Design review of a minibinder against a CoA-binding domain-containing protein

The target was a CoA-binding domain-containing protein from Agaricomycetes.

Target sequence: MAAAAEIKKAFLSAPKYAVVGASKDQSKFGTKVLKWYLARDKDATPIHPKEDELEGITALRALTDLPDPTKTSVSIITPAKVTLGVLEQAKALSIPALWLQPGAEDEAVVKYIKENLADRVIYGGPCILVEGDSIIRSLS

Starting binder sequence: DEELEEAFQLPMMLEFWKEILGDYDGEYVNMSEEESLEERKKLAKYLLKRLDEIYEEFKKKGLLTEENKELFEEIRKKAEEVINQ

Predicted structure:
């Protein structure tokens, strides 16, 4: 309980953000999360395997292309199979905090988190679009 | 307050679940439609388990309403449709 609240505060205290799951499709939640960061003047970079640009921002191909991975919090809005691969990269890069949006995990992803990333990952239901603003206010 | 935050999260959580239970987009994965369906079935089974856990927590905490019971049922049906394809 207290640890979960602290993880969320740590996540939103980062100087940089990356979003895995945005696309050109304006109806998709991954795109809505990227836009949520941009509306709040956060330094957010989309990670996409094919698109060169999303929402006017140059996209990177993978977390391994991040310039400052240890200062970057990562939002994940992808199918669980993709999520697992992203989490493996995040561990290797010492990404300090990750936020899985609802639906981004399955049993294998949860197992990986518990064994490798337990104190750095928000998962299991919390949504940044719902909680994010109140957390930001609490950091003042 | 934690219970109120859980109640506020439910509709959005379920909207995210509805989206992810749809067809996988080849944009992030290179899968055939058959492979995508198999992964969606695995996800749907996981989500049914999570849905039941959350429903029981809401019941115990007195957070169930007629409105959110309908949301729980809508998502359960969607997940079951995926599993039965």

All structures and effects on binding described here were computed predictions, not measurements.

Trial 1. The W17L variant was predicted to bind far more weakly than the starting design, which stayed as the baseline, meaning the best design so far. W17, in binder helix 1, had rested against target P102, whereas leucine kept no consistent contact with the target. Binder Q9 also lost its hydrogen bond to the backbone of target C127, and binder E2 left target M1. A broad aromatic face suits a proline ring, and leucine was probably too small to replace it.

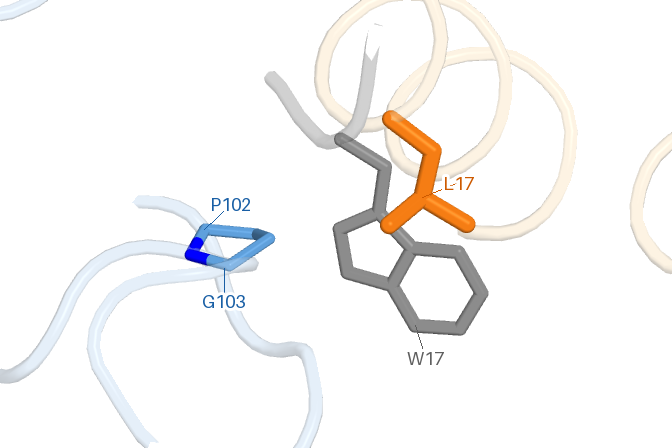
W17L beside target P102 and G103, with the old side chain in gray, the new one in orange and target residues in blue. Here and below, any dashes link polar atoms that lie close in one sampled model; only those that persist from model to model count as bonds in the text.

Trial 2. F16Q, in binder helix 1, produced tighter predicted binding and became the baseline. Phenylalanine had lain among target F29, I77, Q101, P102, C127 and L129. Glutamine touched less of this patch, but stayed against F29 and P102 and formed a hydrogen bond to Q101. Elsewhere, binder M12 reached target L129 and binder Y46 hydrogen-bonded to target E105, while binder E2 left target M1. Giving a partner to the polar Q101 in this largely hydrophobic part of the target was plausibly worth more than the ring's wider contact.

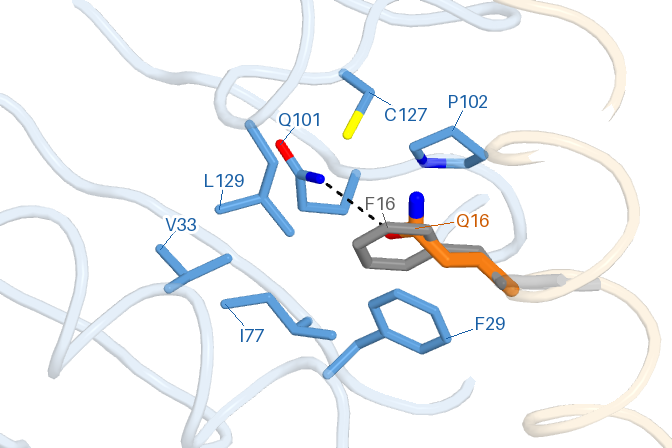
F16Q among target F29, I77, Q101, P102, C127 and L129.

Trial 3. M12K was modelled as a far worse binder and was not kept. From helix 1, the methionine had fitted against target F29, L129 and V130, of which lysine retained only V130. The binder shifted, bringing its L43 onto target G103 but breaking the hydrogen bonds from its Q9 and Q16 to target E131 and Q101, respectively. Binder E15 also left target F29. The likely cause was the cost of placing a charge against a hydrophobic surface.

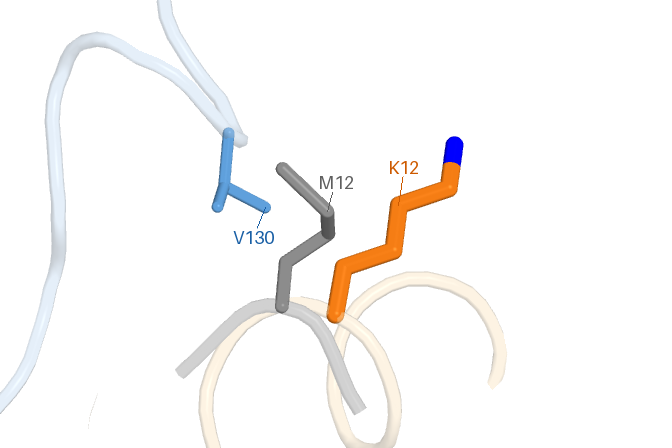
M12K near target V130, with the old binder laid onto the new pose.

Trial 4. The predicted affinity of E19L trailed that of the baseline by a wide margin, so glutamate stayed. E19, in binder helix 1, had lain along target K28 and F29 and hydrogen-bonded to the F29 backbone. The leucine variant could not be placed reliably on the target, leaving its contacts unknown. A leucine side chain cannot accept a hydrogen bond, which may explain the loss.

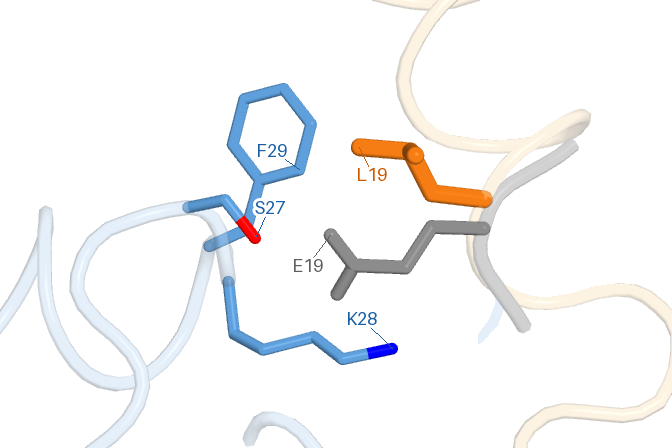
E19L near target S27, K28 and F29, with the variant laid onto the earlier design's pose.

Trial 5. For the Y46S variant, computed binding was weaker than that of the baseline, which stood. The tyrosine, in binder helix 2, had stretched across target E105, D106 and E107 and hydrogen-bonded to E105. Serine only grazed D106 and E107. Binder M13 and Y28 also parted from target G125 and T78, respectively, and binder R50 lost its hydrogen bond to the target G124 backbone. Serine kept a hydroxyl but apparently lacked the reach and surface to cover this acidic stretch.

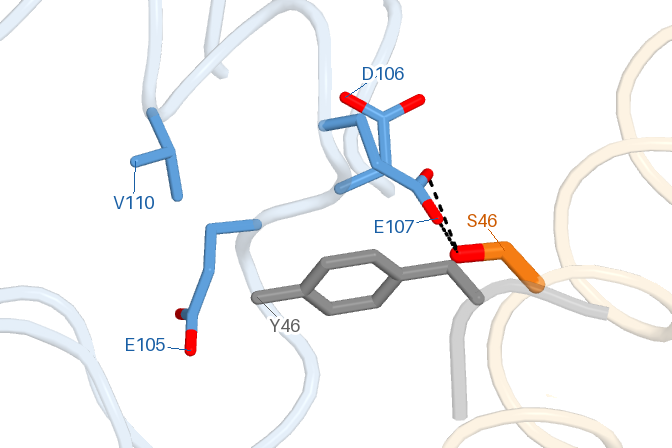
Y46S beside target E105, D106, E107 and V110.

Trial 6. Y24Q produced predicted binding about equivalent to the baseline's and was not carried forward. In this binder loop position, tyrosine and glutamine both leaned on target P79. That contact seemed not to require an aromatic ring, perhaps because the methylene groups of glutamine offered enough surface.

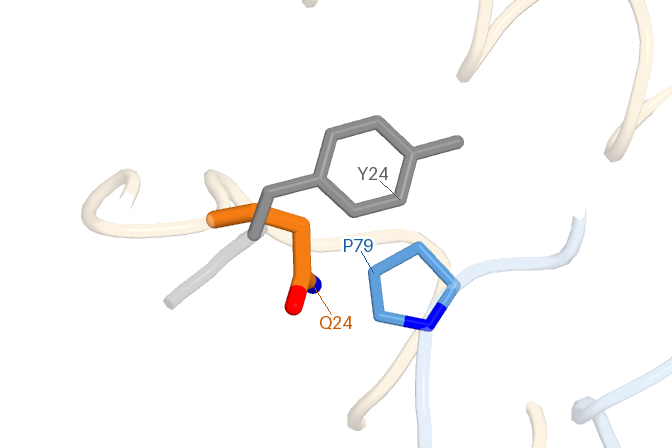
Y24Q beside target P79.

Trial 7. M13L and E27Y together were modelled as a neutral change, and neither was kept. In binder helix 1, leucine held the methionine's contact with target P102 but not with G125. In the binder loop, E27 had touched target H48, whereas Y27 lay against target G21, H48, P49, T78 and V82 and hydrogen-bonded to the backbone of G21, A22 and I47. Its neighbour Y28 gave up target G21 and met P79. Binder V29 and L43 reached target P49 and P79, respectively, while binder Q9 lost its hydrogen bond to target E131. The new tyrosine may mainly have taken over work that Y28 already did, although the effects of the two substitutions could not be separated.

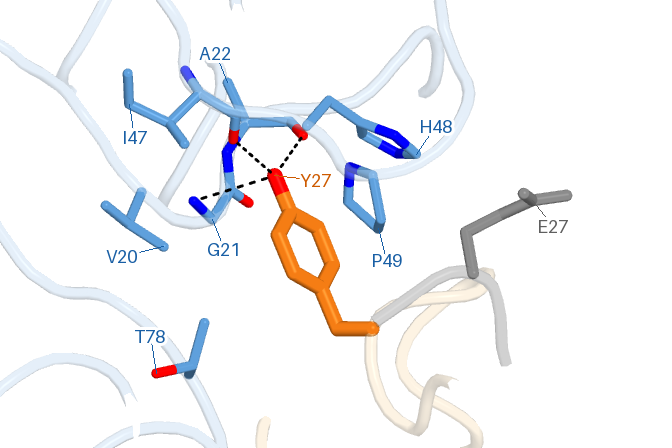
E27Y among target G21, A22, I47, H48, P49 and T78.

Trial 8. The expected affinity of L43N roughly equalled that of the baseline, which was retained. Leucine, in binder helix 2, had only skimmed target G103 and E105, and asparagine made similarly faint contact with target P79, A80 and D106. Binder Y46 lost its hydrogen bond to target E105 at no evident cost. Position 43 appeared peripheral enough to accept a neutral polar side chain.

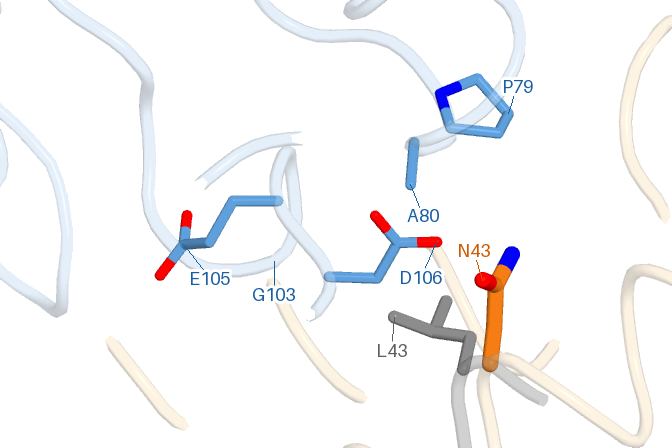
L43N near target P79, A80, G103, E105 and D106.

Trial 9. The Q16L variant was predicted to bind more weakly than the baseline and was dropped. Leucine preserved the contacts from helix 1 to target F29 and P102 but could not hydrogen-bond to target Q101. The links from binder M12 to target L129 and from binder Y46's hydroxyl to target E105, which had arrived with glutamine, also went. A new salt bridge from binder D23 to target K28 and a contact from binder M31 to target K81 did not compensate. This supported the view that the amide mattered beyond simply filling space.

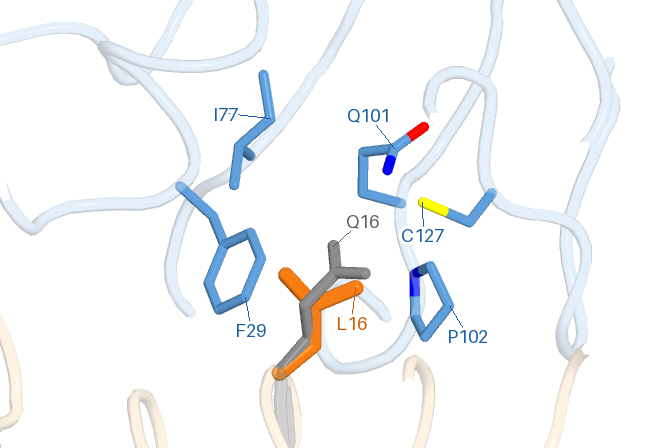
Q16L among target F29, I77, Q101, P102 and C127.

Trial 10. Q16S produced far looser predicted binding, and glutamine again stayed. No dependable arrangement of the complex emerged, so the serine's contacts could not be read. Serine is polar, but was probably too short to reach target Q101 or to cover target F29 and P102. Taken with phenylalanine and leucine, it suggested that binder position 16 needed both length and a hydrogen-bonding tip.

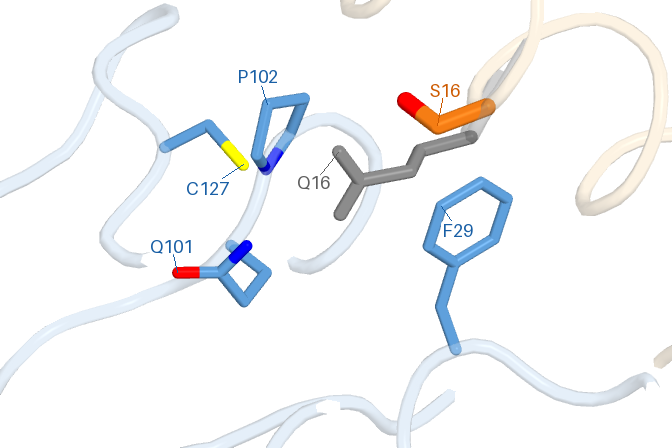
Q16S near target F29, Q101, P102 and C127, with the variant laid onto the earlier design's pose.

Trial 11. E2I was computed to be a neutral substitution and was not adopted. At the beginning of binder helix 1, neither the baseline's glutamate nor the isoleucine held a lasting contact with the target. That probably explains why exchanging a charged side chain for a hydrophobic one mattered so little.

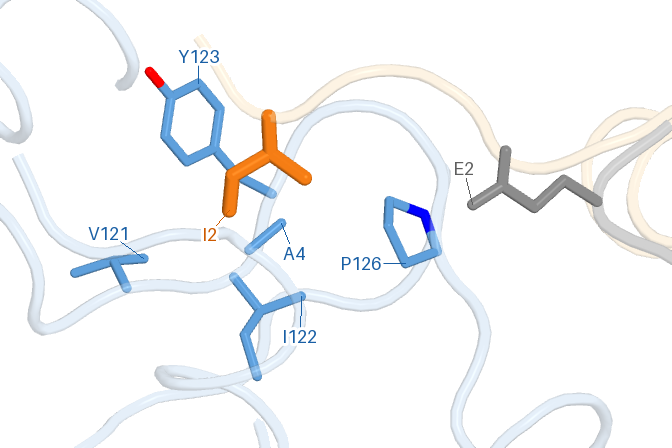
E2I with target A4, V121, I122, Y123 and P126, with the old binder laid onto the new pose.

Trial 12. The modelled affinity of L43K fell below that of the baseline, so leucine remained. Lysine lost even the light contacts that leucine had made from helix 2 to target G103 and E105, and formed no salt bridge with the nearby acidic residues. The hydrogen bond from binder Y46 to target E105 disappeared, but that had also happened with the neutral L43N. The contacts therefore did not fully explain the decline.

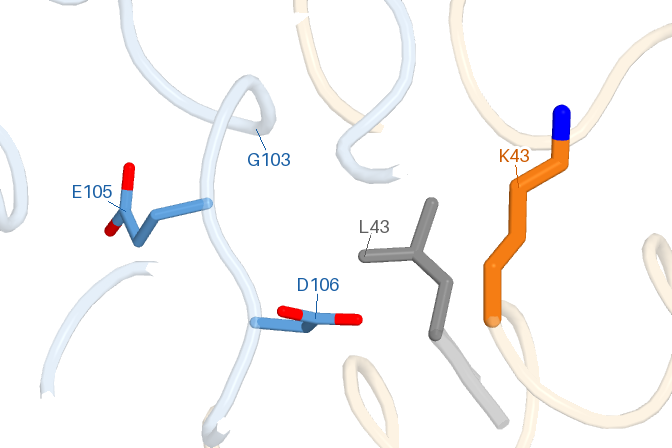
L43K near target G103, E105 and D106.

Trial 13. Predicted binding of the E19W variant was far weaker than that of the baseline, and it was discarded. Tryptophan still lay against target K28 and F29, but without the hydrogen bond to the F29 backbone. Along helix 1, binder M12 lost target F29 and L129, and binder E15 lost F29, although binder D23 gained a salt bridge to target K28. With leucine also faring badly, the likely lesson was that hydrophobic bulk could not replace glutamate's bond to the backbone.

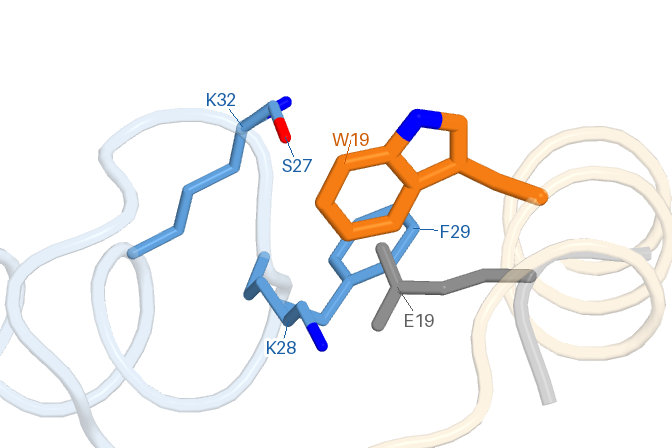
E19W beside target S27, K28, F29 and K32.

Trial 14. N30E with E80K produced tighter predicted binding, and both joined F16Q in the baseline. In the binder loop, N30 had made no regular contact, whereas glutamate came just within reach of the oppositely charged target K50. Position 80, in binder helix 3, had no stable target contact before or after. Binder E5 gained a hydrogen bond to target S134, and binder W17 and M31 met target G103 and K81, respectively. Attraction to K50 was a plausible contributor, but neither substitution was tested alone, so the credit belonged to the pair.

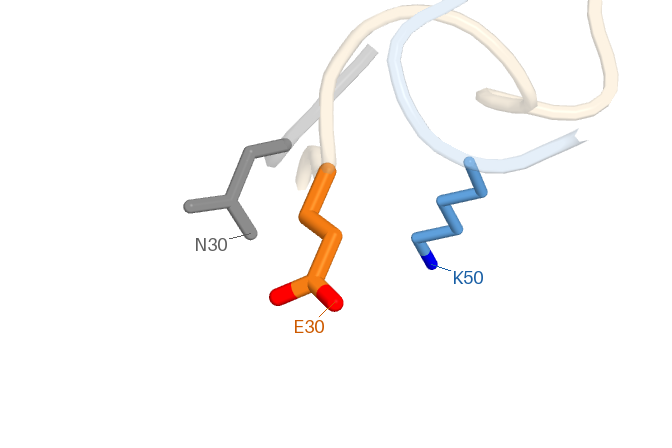
N30E beside target K50.

Trial 15. Y46A with I54L was modelled as a far worse binder, and neither substitution was kept. Both lay in binder helix 2, where Y46 had covered target E105, D106, E107 and V110 and hydrogen-bonded to E105, while I54 had only brushed target G124. The variant's position on the target was too uncertain to assign contacts. Removal of the tyrosine ring was a reasonable suspect given Y46S, but a contribution from I54L could not be excluded.

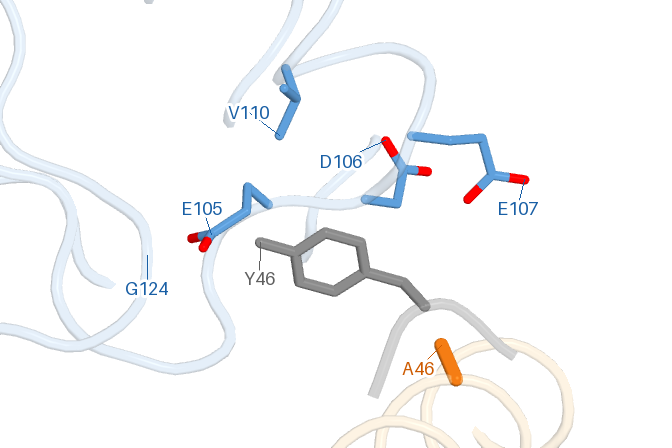
Y46A with target E105, D106, E107, V110 and G124.

Trial 16. The predicted affinity of M13W trailed that of the baseline, and methionine stayed. From binder helix 1 it had nestled against target P102 and G125, which tryptophan touched only lightly despite its size. Binder E5 also lost its hydrogen bond to target S134. The rigid indole probably fitted this spot less well than a slimmer aliphatic chain, consistent with leucine being tolerated alongside E27Y.

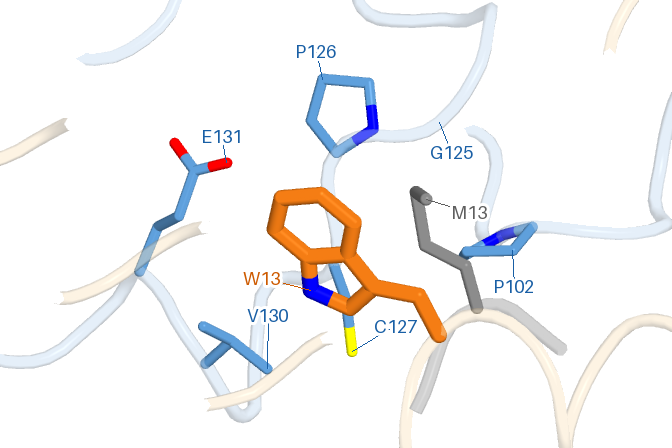
M13W near target P102, G125, P126, C127, V130 and E131.

Trial 17. The E27R variant was expected to bind more weakly than the baseline and was set aside. The glutamate in the binder loop had touched target S23 and H48 and hydrogen-bonded to H48, although it sat near the like-charged target E51. Arginine removed that repulsion but made no salt bridge, holding only a backbone hydrogen bond with H48. Binder Y28 lost its bond to the target I47 backbone and binder W17 left target G103, while binder Q9 gained contact with target C127. The fit of this loop seemed to count for more than matching the nearby charge.

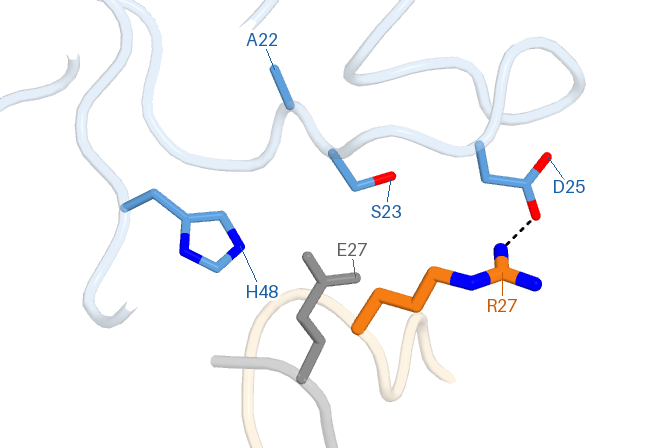
E27R beside target A22, S23, D25 and H48.

Trial 18. L43A gave about the same computed binding as the baseline and was not taken up. Leucine's glancing contacts from helix 2 to target G103, E105 and D106 shrank to a faint one with D106, and binder Y28 left target T78. As with asparagine, the result suggested that leucine's bulk contributed little here.

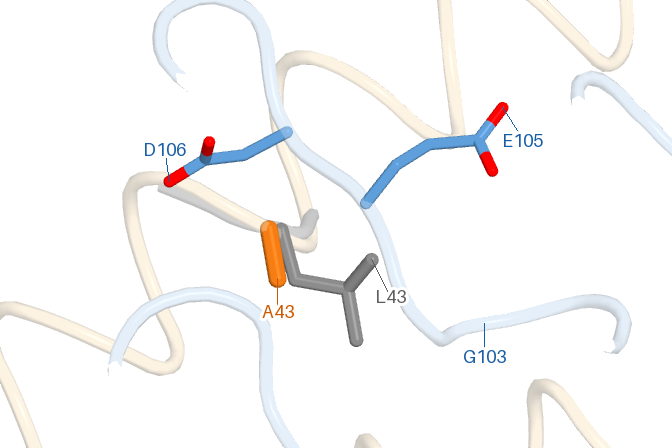
L43A near target G103, E105 and D106.

Trial 19. L14V was predicted to make a better binder and entered the baseline. Neither leucine nor valine at this helix 1 position engaged the target consistently. Elsewhere, binder L43 settled against target G103 as binder W17 withdrew from it. A small adjustment within the binder was possible, but the contacts did not explain the gain.

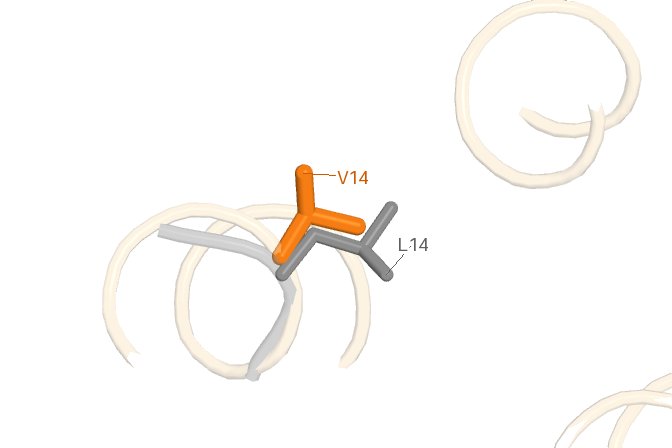
L14V, with no target residue close enough to be drawn.

The best design overall carried L14V, F16Q, N30E and E80K. It was predicted to bind far better than the starting design, and its interface was modelled with confidence.

Final binder sequence: DEELEEAFQLPMMVEQWKEILGDYDGEYVEMSEEESLEERKKLAKYLLKRLDEIYEEFKKKGLLTEENKELFEEIRKKAKEVINQ

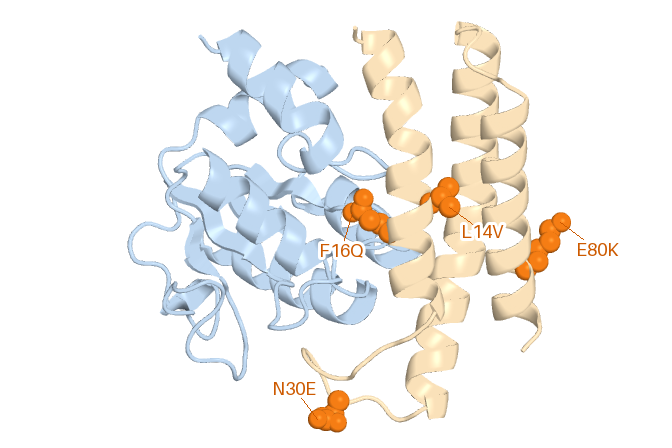
The whole final complex, with the target in pale blue, the binder in pale orange and the side chains that differ from the start as orange spheres.

The predictions favored a binder whose helix 1 combined hydrophobic contact with well-placed hydrogen bonds. That meant methionine at 12 against target F29, C127, L129 and V130, a slim hydrophobic chain at 13, and a large aromatic at 17 over target P102. Glutamine at 16, bonded to target Q101, did better than phenylalanine, leucine or serine. Glutamate at 19, bonded to the target F29 backbone, did far better than leucine or tryptophan.

Beyond that helix, the predictions favored tyrosine at binder position 46 across the target's acidic stretch around E105, and glutamate over arginine at 27 beside target H48. In the final model, binder E30 formed a salt bridge with target K50, though its benefit was seen only together with E80K. Binder Y28 bonded to the backbone of target G21, A22 and I47, and binder Q9, K49 and R50 engaged target E131, E107 and G124, respectively, but these residues were never substituted, so their importance was untested. Valine was preferred to leucine at 14 without contacting the target.

Binder positions 2, 24 and 43 tolerated change, apart from lysine at 43. The predictions most clearly disfavored a positive charge at 12, a short side chain at 16, loss of the ring at 17 and hydrophobic replacements at 19, with smaller but plain penalties for tryptophan at 13 and serine at 46.